The target was glycine cleavage system protein H from a Candidatus Bathyarchaeota archaeon, possibly a single domain of the full protein. Its site lay mainly across a group of strands, together with adjoining loops and a short stretch of helix. The binder was an antibody Fv, whose heavy chain (HC) and light chain (LC) were each numbered sequentially. All structures and binding effects here were model predictions, and experiments might show otherwise.

Target sequence: MVKIDEYDFPDDLYYTSDHLWIRVEDDKFRVGLDDFGAKAAGKILIVRFKPANSKIEAKKPFGTVESAKWVSGLTLPFTCTIIEVNEALKKKPSLINEDPYNQGWMIVVKPEDINAALKTLYHGESLASWAREDIKKRLKK

Starting Fv: VH: EVQLVESGGGLVQPGGSLRLSCAASGFTSKFVQDSWVRQAPGKGLEWVASILLVLEQPDYADSVKGRFTISADTSKNTAYLQMNSLRAEDTAVYYCARKLGLAAGFALWGQGTLVTVSS VL: DIQMTQSPSSLSASVGDRVTITCRASQDITIFLAWYQQKPGKAPKLLIYSASNLESGVPSRFSGSGSGTDFTLTISSLQPEDFATYYCQQNRDLRTTFGQGTKVEIK

Predicted structure:
């Protein structure tokens, strides 16, 4: 577990620069919003995802999220196909805030190229240094 | 002040087609969703179609699915409703409506455009 | 689709009366319910969103409450300009539905 201020980053996960966590599950990735992203967004009021079997090109939105503060598109830095969406978030989107790494997962995807996708992500020794600097930068605004 | 203006309504025979447009005028806020809502004479409001702009994802009422197509051109701040295989029961005033947030209601409405389907 | 049932279909009231309109959803929609006012020949006007949030510019005599399946619109002291038809709408999903409407008439 990497801990920066009040934010937790499980060190067995990969992370996008936009604070999405990725758990590798065989040939698929489970994706959610990390602890910093969930806290910075505030209480999540609604989420919408493209349906299962949608092909999502790198940097194109796979979903949208809204809180009282803002609405934003959700993107991944790699091309993939959505395998499953978390239907529980239709009823209780605040699971993203309450349990970001378990019940708050968003989608399961199959990347077009697993190894290329992993190279776009922060993990291991790069995780702590990236997260510390990124959080410092975002909170100064 | 932002205003929505519908156009493209008129009289058409059963089986015919019409294309409705909804353009925003004045200062425009970012919209998350464009929708079409219709009201038959003396009747209540009936949702017809919506499009979620970020995802370009449409959905339709069962009564129009397969016959109507919603689309949007975000560069022109305009939404469209292509209506094919029109039936008498499609006769209504068609409103466009927009929402500024996914959890919000429809804060902006046009004045409506009348579609009459009659032989 | 989620069915929205309003009650009553119509009512008569006097200026100053407290008016209550209810809306029941056929499925749990949490708080994703909006209320609209419509006058003859006019587009609907948003009053309440997310069950209880008052839209900007709407008088404070309007209030909304409820969650899950049962929702209420209250007008605490009816004014002459409030005689209109009122609709509830669920908007949890992109597929939204309206109630059948409640006509509020002057007694």

Target residues are written without a chain prefix. At the outset, CDR-H2 lay against R48 to K50 and P61 to T64, CDR-H3 met L45, I46, T64 and E66, and CDR-L1 reached I46 and the helical residue K91. This Fv served as the working design, the standard for comparison until a variant surpassed it.

The first trial combined HC L55I/L102N. HC L55, in CDR-H2, had rested against F49, K50, P61, G63 and T64, while HC L102, in CDR-H3, had touched I46, T64 and E66 and made a backbone hydrogen bond to E66. When the pair was introduced, the prediction was much looser binding. The variant could not be placed reliably on the target. Isoleucine branches closer to the backbone than leucine, and asparagine is polar, so either might have spoiled a nonpolar contact, but their effects could not be separated.

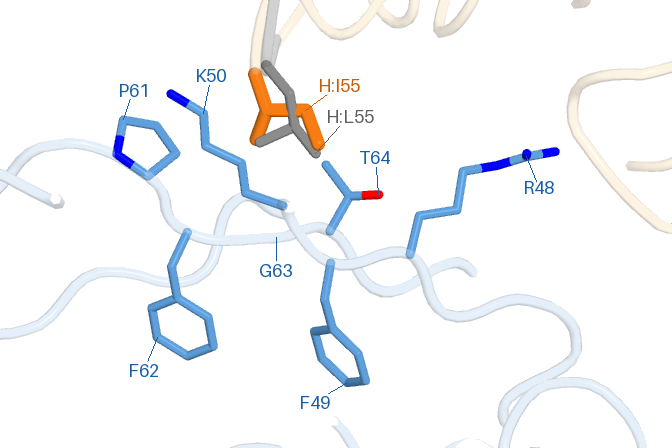
HC L55I beside target residues R48 to K50 and P61 to T64, with the old side chain gray, the new one orange and the target's residues blue. Each close-up shows one of several predicted models, with close polar atoms joined by dashes; the text goes by what most predictions agree on, which may be fewer bonds.

The second trial made HC L55T alone, replacing the leucine that lay between the F49 and P61 segments. The variant's predicted grip on the target loosened greatly, and no dependable binding geometry emerged. Threonine is shorter and carries a hydroxyl, so it probably could not cover the surface that leucine had.

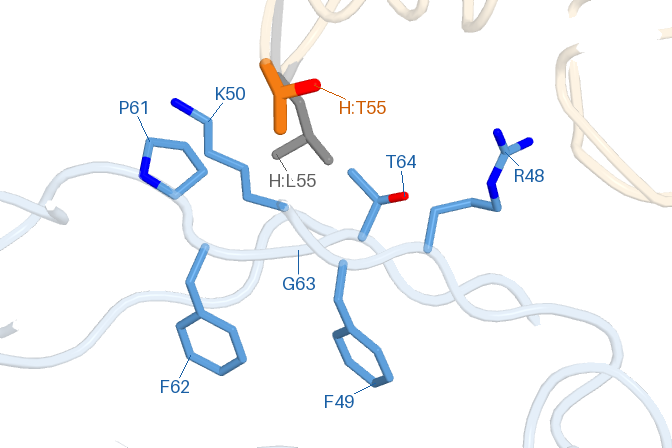
HC L55T, laid onto the earlier design's pose, with target residues R48 to K50 and P61 to T64.

The third trial, LC D93S, concerned a CDR-L3 aspartate that only grazed R48 and K90. As far as predicted binding went, the substitution was highly detrimental, and the variant's position on the target was uncertain. Such slight contacts did not explain the loss. A negative charge near these basic residues may have mattered, or the aspartate may have helped shape its loop.

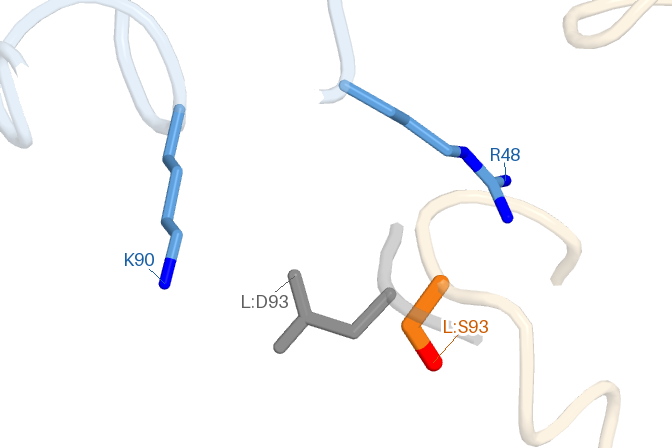
LC D93S with target residues R48 and K90.

In the fourth trial, HC L55H put an imidazole ring where leucine had met F49, K50, P61, G63 and T64. The variant's modelled affinity appeared far lower than that of the working design, and no trustworthy complex resulted. Histidine has ample bulk but is flat and polar, which suggested that size alone could not stand in for leucine's shape and nonpolar surface.

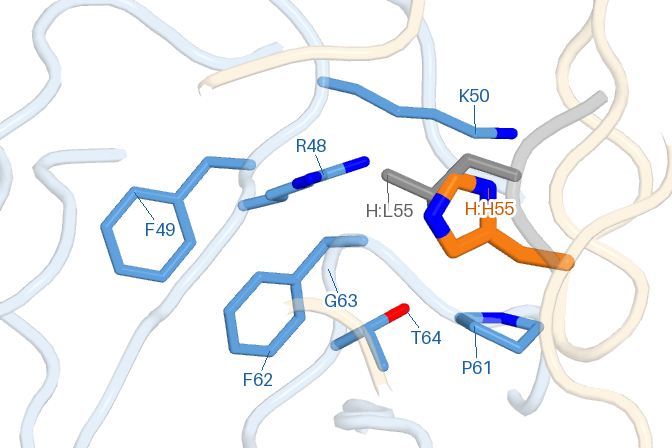
HC L55H with target residues R48 to K50 and P61 to T64.

The fifth trial, LC D28T, removed a CDR-L1 carboxylate that formed a salt bridge with K91. Here the substitution kept predicted binding about steady. The threonine made no lasting contact with the target, while LC F32 gained packing against L45. The salt bridge seemed dispensable, perhaps because exposed charges are nearly as well satisfied by water as by each other. The aspartate was retained.

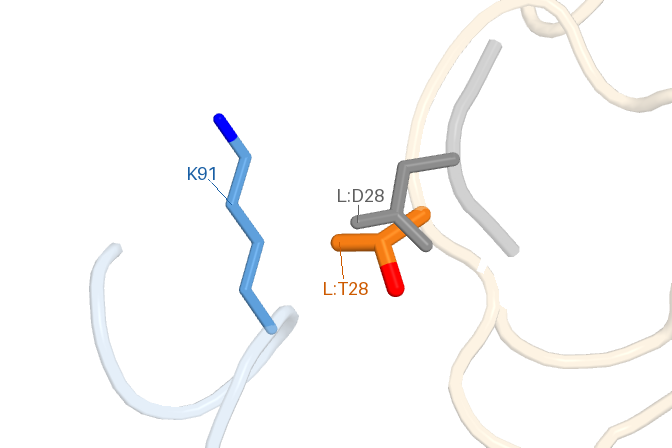
LC D28T with target residue K91.

The sixth trial, HC V32L, lengthened a CDR-H1 side chain that just brushed V71. Introducing it led to looser predicted binding, with no well-defined placement of the Fv. The faint original contact offered little explanation, although the larger leucine might have crowded the neighbouring loops.

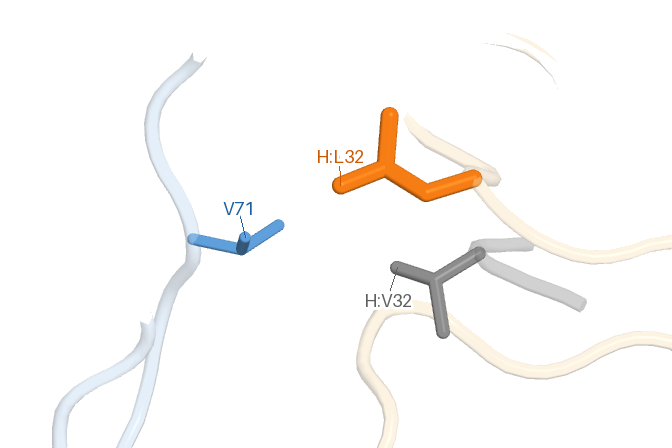
HC V32L with target residue V71.

The seventh trial, HC L55S, set a small polar residue in the leucine's place among F49, K50 and P61. The computed grip of this variant slackened sharply, and its position could not be established. Serine, threonine and histidine had now each fared badly as single substitutions. They differ widely in size, so the likely common cause was the loss of a well-fitted aliphatic side chain.

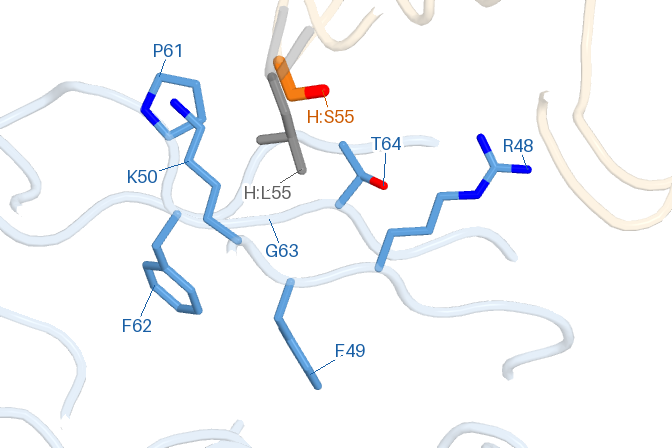
HC L55S with target residues R48 to K50 and P61 to T64.

The eighth trial, HC L52N, changed a CDR-H2 leucine that leaned on R48. For modelled binding, the substitution was unfavorable, and the arrangement of the complex became doubtful. Arginine has a hydrocarbon stem and a flat head against which nonpolar groups can pack, and a polar amide was probably a poorer partner for these surfaces.

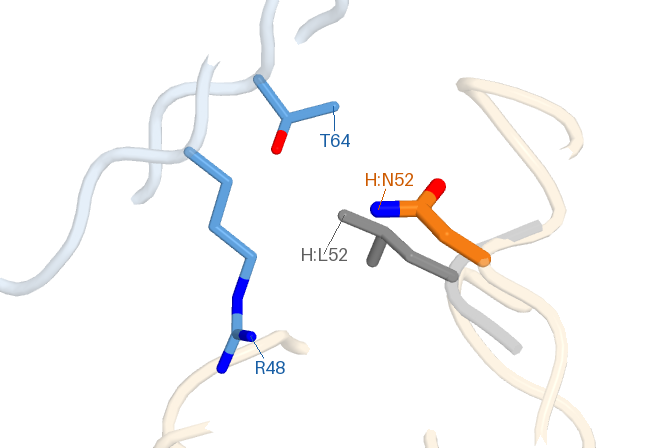
HC L52N with target residues R48 and T64.

The ninth trial, LC F32L, replaced the CDR-L1 aromatic ring that lay against I46. The variant's predicted affinity appeared higher than that of the starting Fv. Leucine kept the same partner, so no new contact accounted for the gain, but a smaller, more flexible side chain may have fitted the branched I46 more comfortably. This variant became the working design.

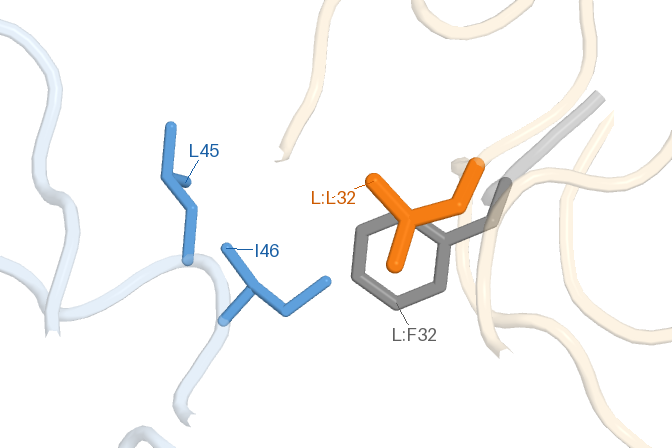
LC F32L with target residues L45 and I46.

The tenth trial, LC N91D, introduced a charge at a CDR-L3 residue whose backbone was hydrogen-bonded to R48. Here predicted binding stayed essentially level. The hydrogen bond persisted, as might be expected of a main-chain interaction, and the carboxylate gained no salt bridge. The substitution was not carried forward.

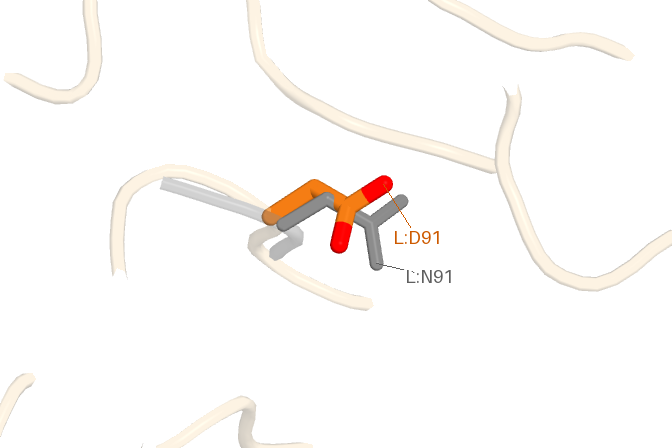
LC N91D, with no target residue close enough to be drawn.

The eleventh trial, HC Q33Y, enlarged a CDR-H1 residue that had no consistent contact with the target. With the tyrosine introduced, the model gave looser binding. The ring did pack against R48 and E66, and the tyrosine formed a hydrogen bond to E66, but the backbone hydrogen bond from HC A103 to E66 disappeared. The new side chain may have displaced CDR-H3, gaining contacts at the expense of a more useful one. The glutamine stayed.

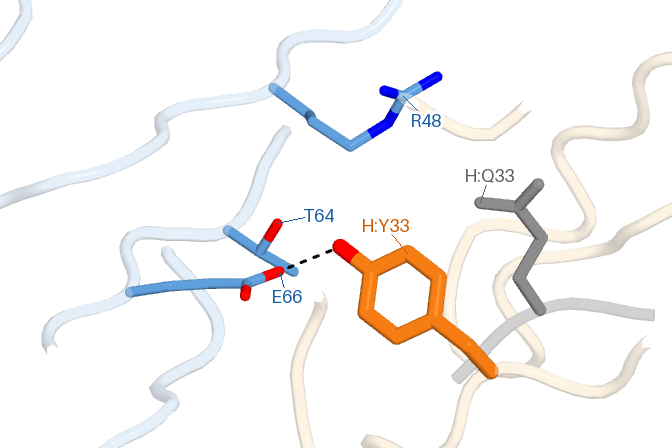
HC Q33Y with target residues R48, T64 and E66.

The twelfth trial, HC A103V, altered that same CDR-H3 alanine, which engaged E66 through its backbone. The variant's predicted grip on the target tightened. Valine preserved the hydrogen bond and packed against L45 and E66, so its extra methyl groups probably filled spare room without disturbing the loop. It joined LC F32L in the working design.

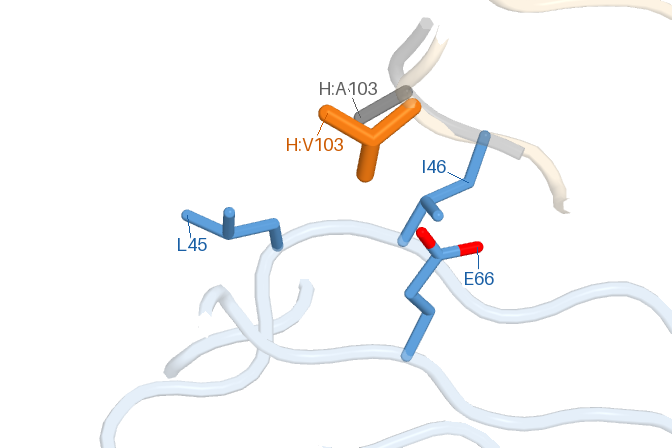
HC A103V with target residues L45, I46 and E66.

The thirteenth trial paired HC G101T/LC R92Y. The CDR-H3 glycine had scarcely reached E66, and the CDR-L3 arginine had made a backbone hydrogen bond to R48. In terms of predicted binding, the pair was beneficial. HC T101 packed against E66, while LC Y92 kept the bond to R48 and lay against K90. Elsewhere, HC V103 gained contact with I46, HC F31 drew away from V71 and S72, and HC L55 left T64. Added packing and the removal of a positive charge near R48 and K90 were both plausible causes, but neither substitution was tested alone. Both entered the working design.

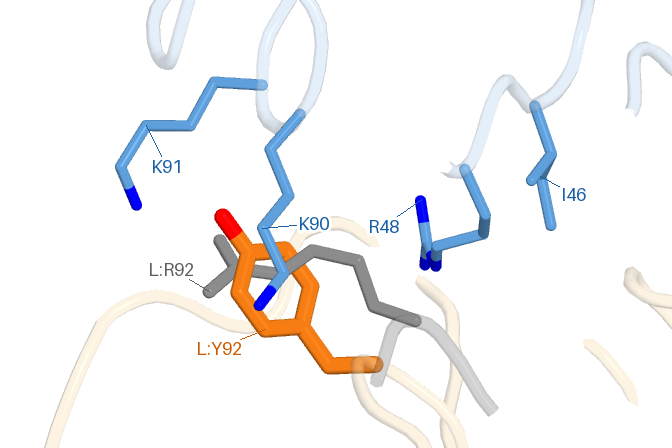
LC R92Y with target residues I46, R48, K90 and K91.

The fourteenth trial combined HC V103T/LC L94Y. The valine had been packed against I46 and E66, whereas the CDR-L3 leucine had no regular partner on the target. The variant's computed affinity appeared far below that of the working design. HC T103 touched L45 and I46 and made a backbone hydrogen bond to E66, LC Y94 skimmed R48, and LC D93 gained a salt bridge with K90. These contacts did not account for so large a loss. A hydroxyl beside nonpolar residues or a bulky ring in CDR-L3 could have been responsible, and neither substitution was kept.

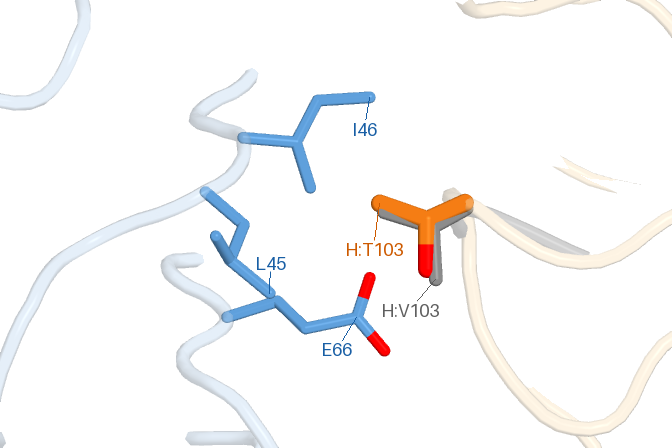
HC V103T with target residues L45, I46 and E66.

The fifteenth trial, HC V54I, added a carbon to a CDR-H2 valine that sat against P61 and T64. Here the substitution left predicted binding much as it was. Isoleucine met the same residues, suggesting that there was room for the extra carbon but little for it to gain. The valine remained.

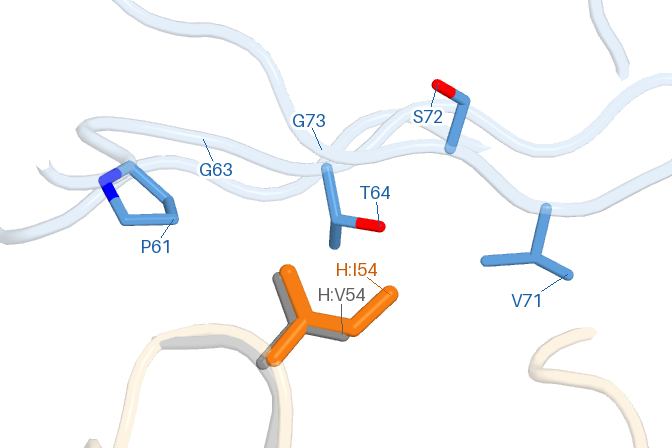
HC V54I with target residues P61, G63, T64 and V71 to G73.

The best design overall came from the thirteenth trial and carried HC G101T/A103V and LC F32L/R92Y. It was predicted to bind far better than the starting Fv, although confidence in its modelled interface was only moderate.

Final Fv: VH: EVQLVESGGGLVQPGGSLRLSCAASGFTSKFVQDSWVRQAPGKGLEWVASILLVLEQPDYADSVKGRFTISADTSKNTAYLQMNSLRAEDTAVYYCARKLTLVAGFALWGQGTLVTVSS VL: DIQMTQSPSSLSASVGDRVTITCRASQDITILLAWYQQKPGKAPKLLIYSASNLESGVPSRFSGSGSGTDFTLTISSLQPEDFATYYCQQNYDLRTTFGQGTKVEIK

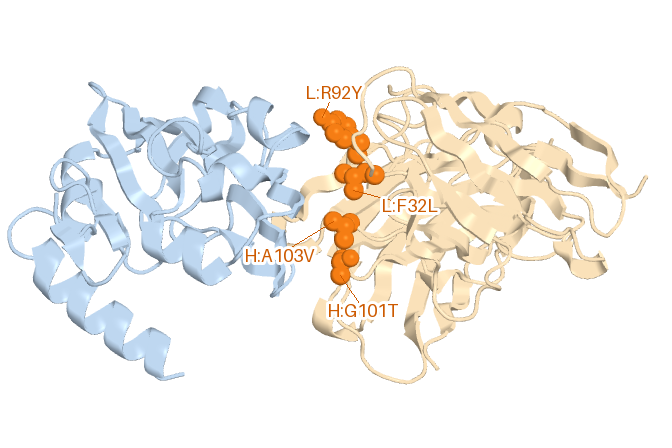
The whole final complex, with the target pale blue, the binder pale orange and the side chains that differ from the start shown as orange spheres.

Taken together, the predictions favored well-fitted aliphatic side chains on the target's strands. Leucine was preferred at HC 55, against F49, K50, P61 and G63, and at HC 52, while HC 54 accepted valine or isoleucine. Around I46, they favored leucine over phenylalanine at LC 32 and valine over alanine at HC 103, alongside HC L102, which was never varied alone. Backbone hydrogen bonds from CDR-H3 to E66 and from CDR-L3 to R48 accompanied this packing, and HC T101 and LC Y92 were favored as a pair. Aspartate was worth keeping at LC 93, near R48 and K90, whereas the salt bridge from LC D28 to K91 appeared optional. The changes to avoid, on these predictions, were polar residues at HC 52 and HC 55, the larger side chains tried at HC 32 and HC 33, serine at LC 93, and the combination HC V103T/LC L94Y.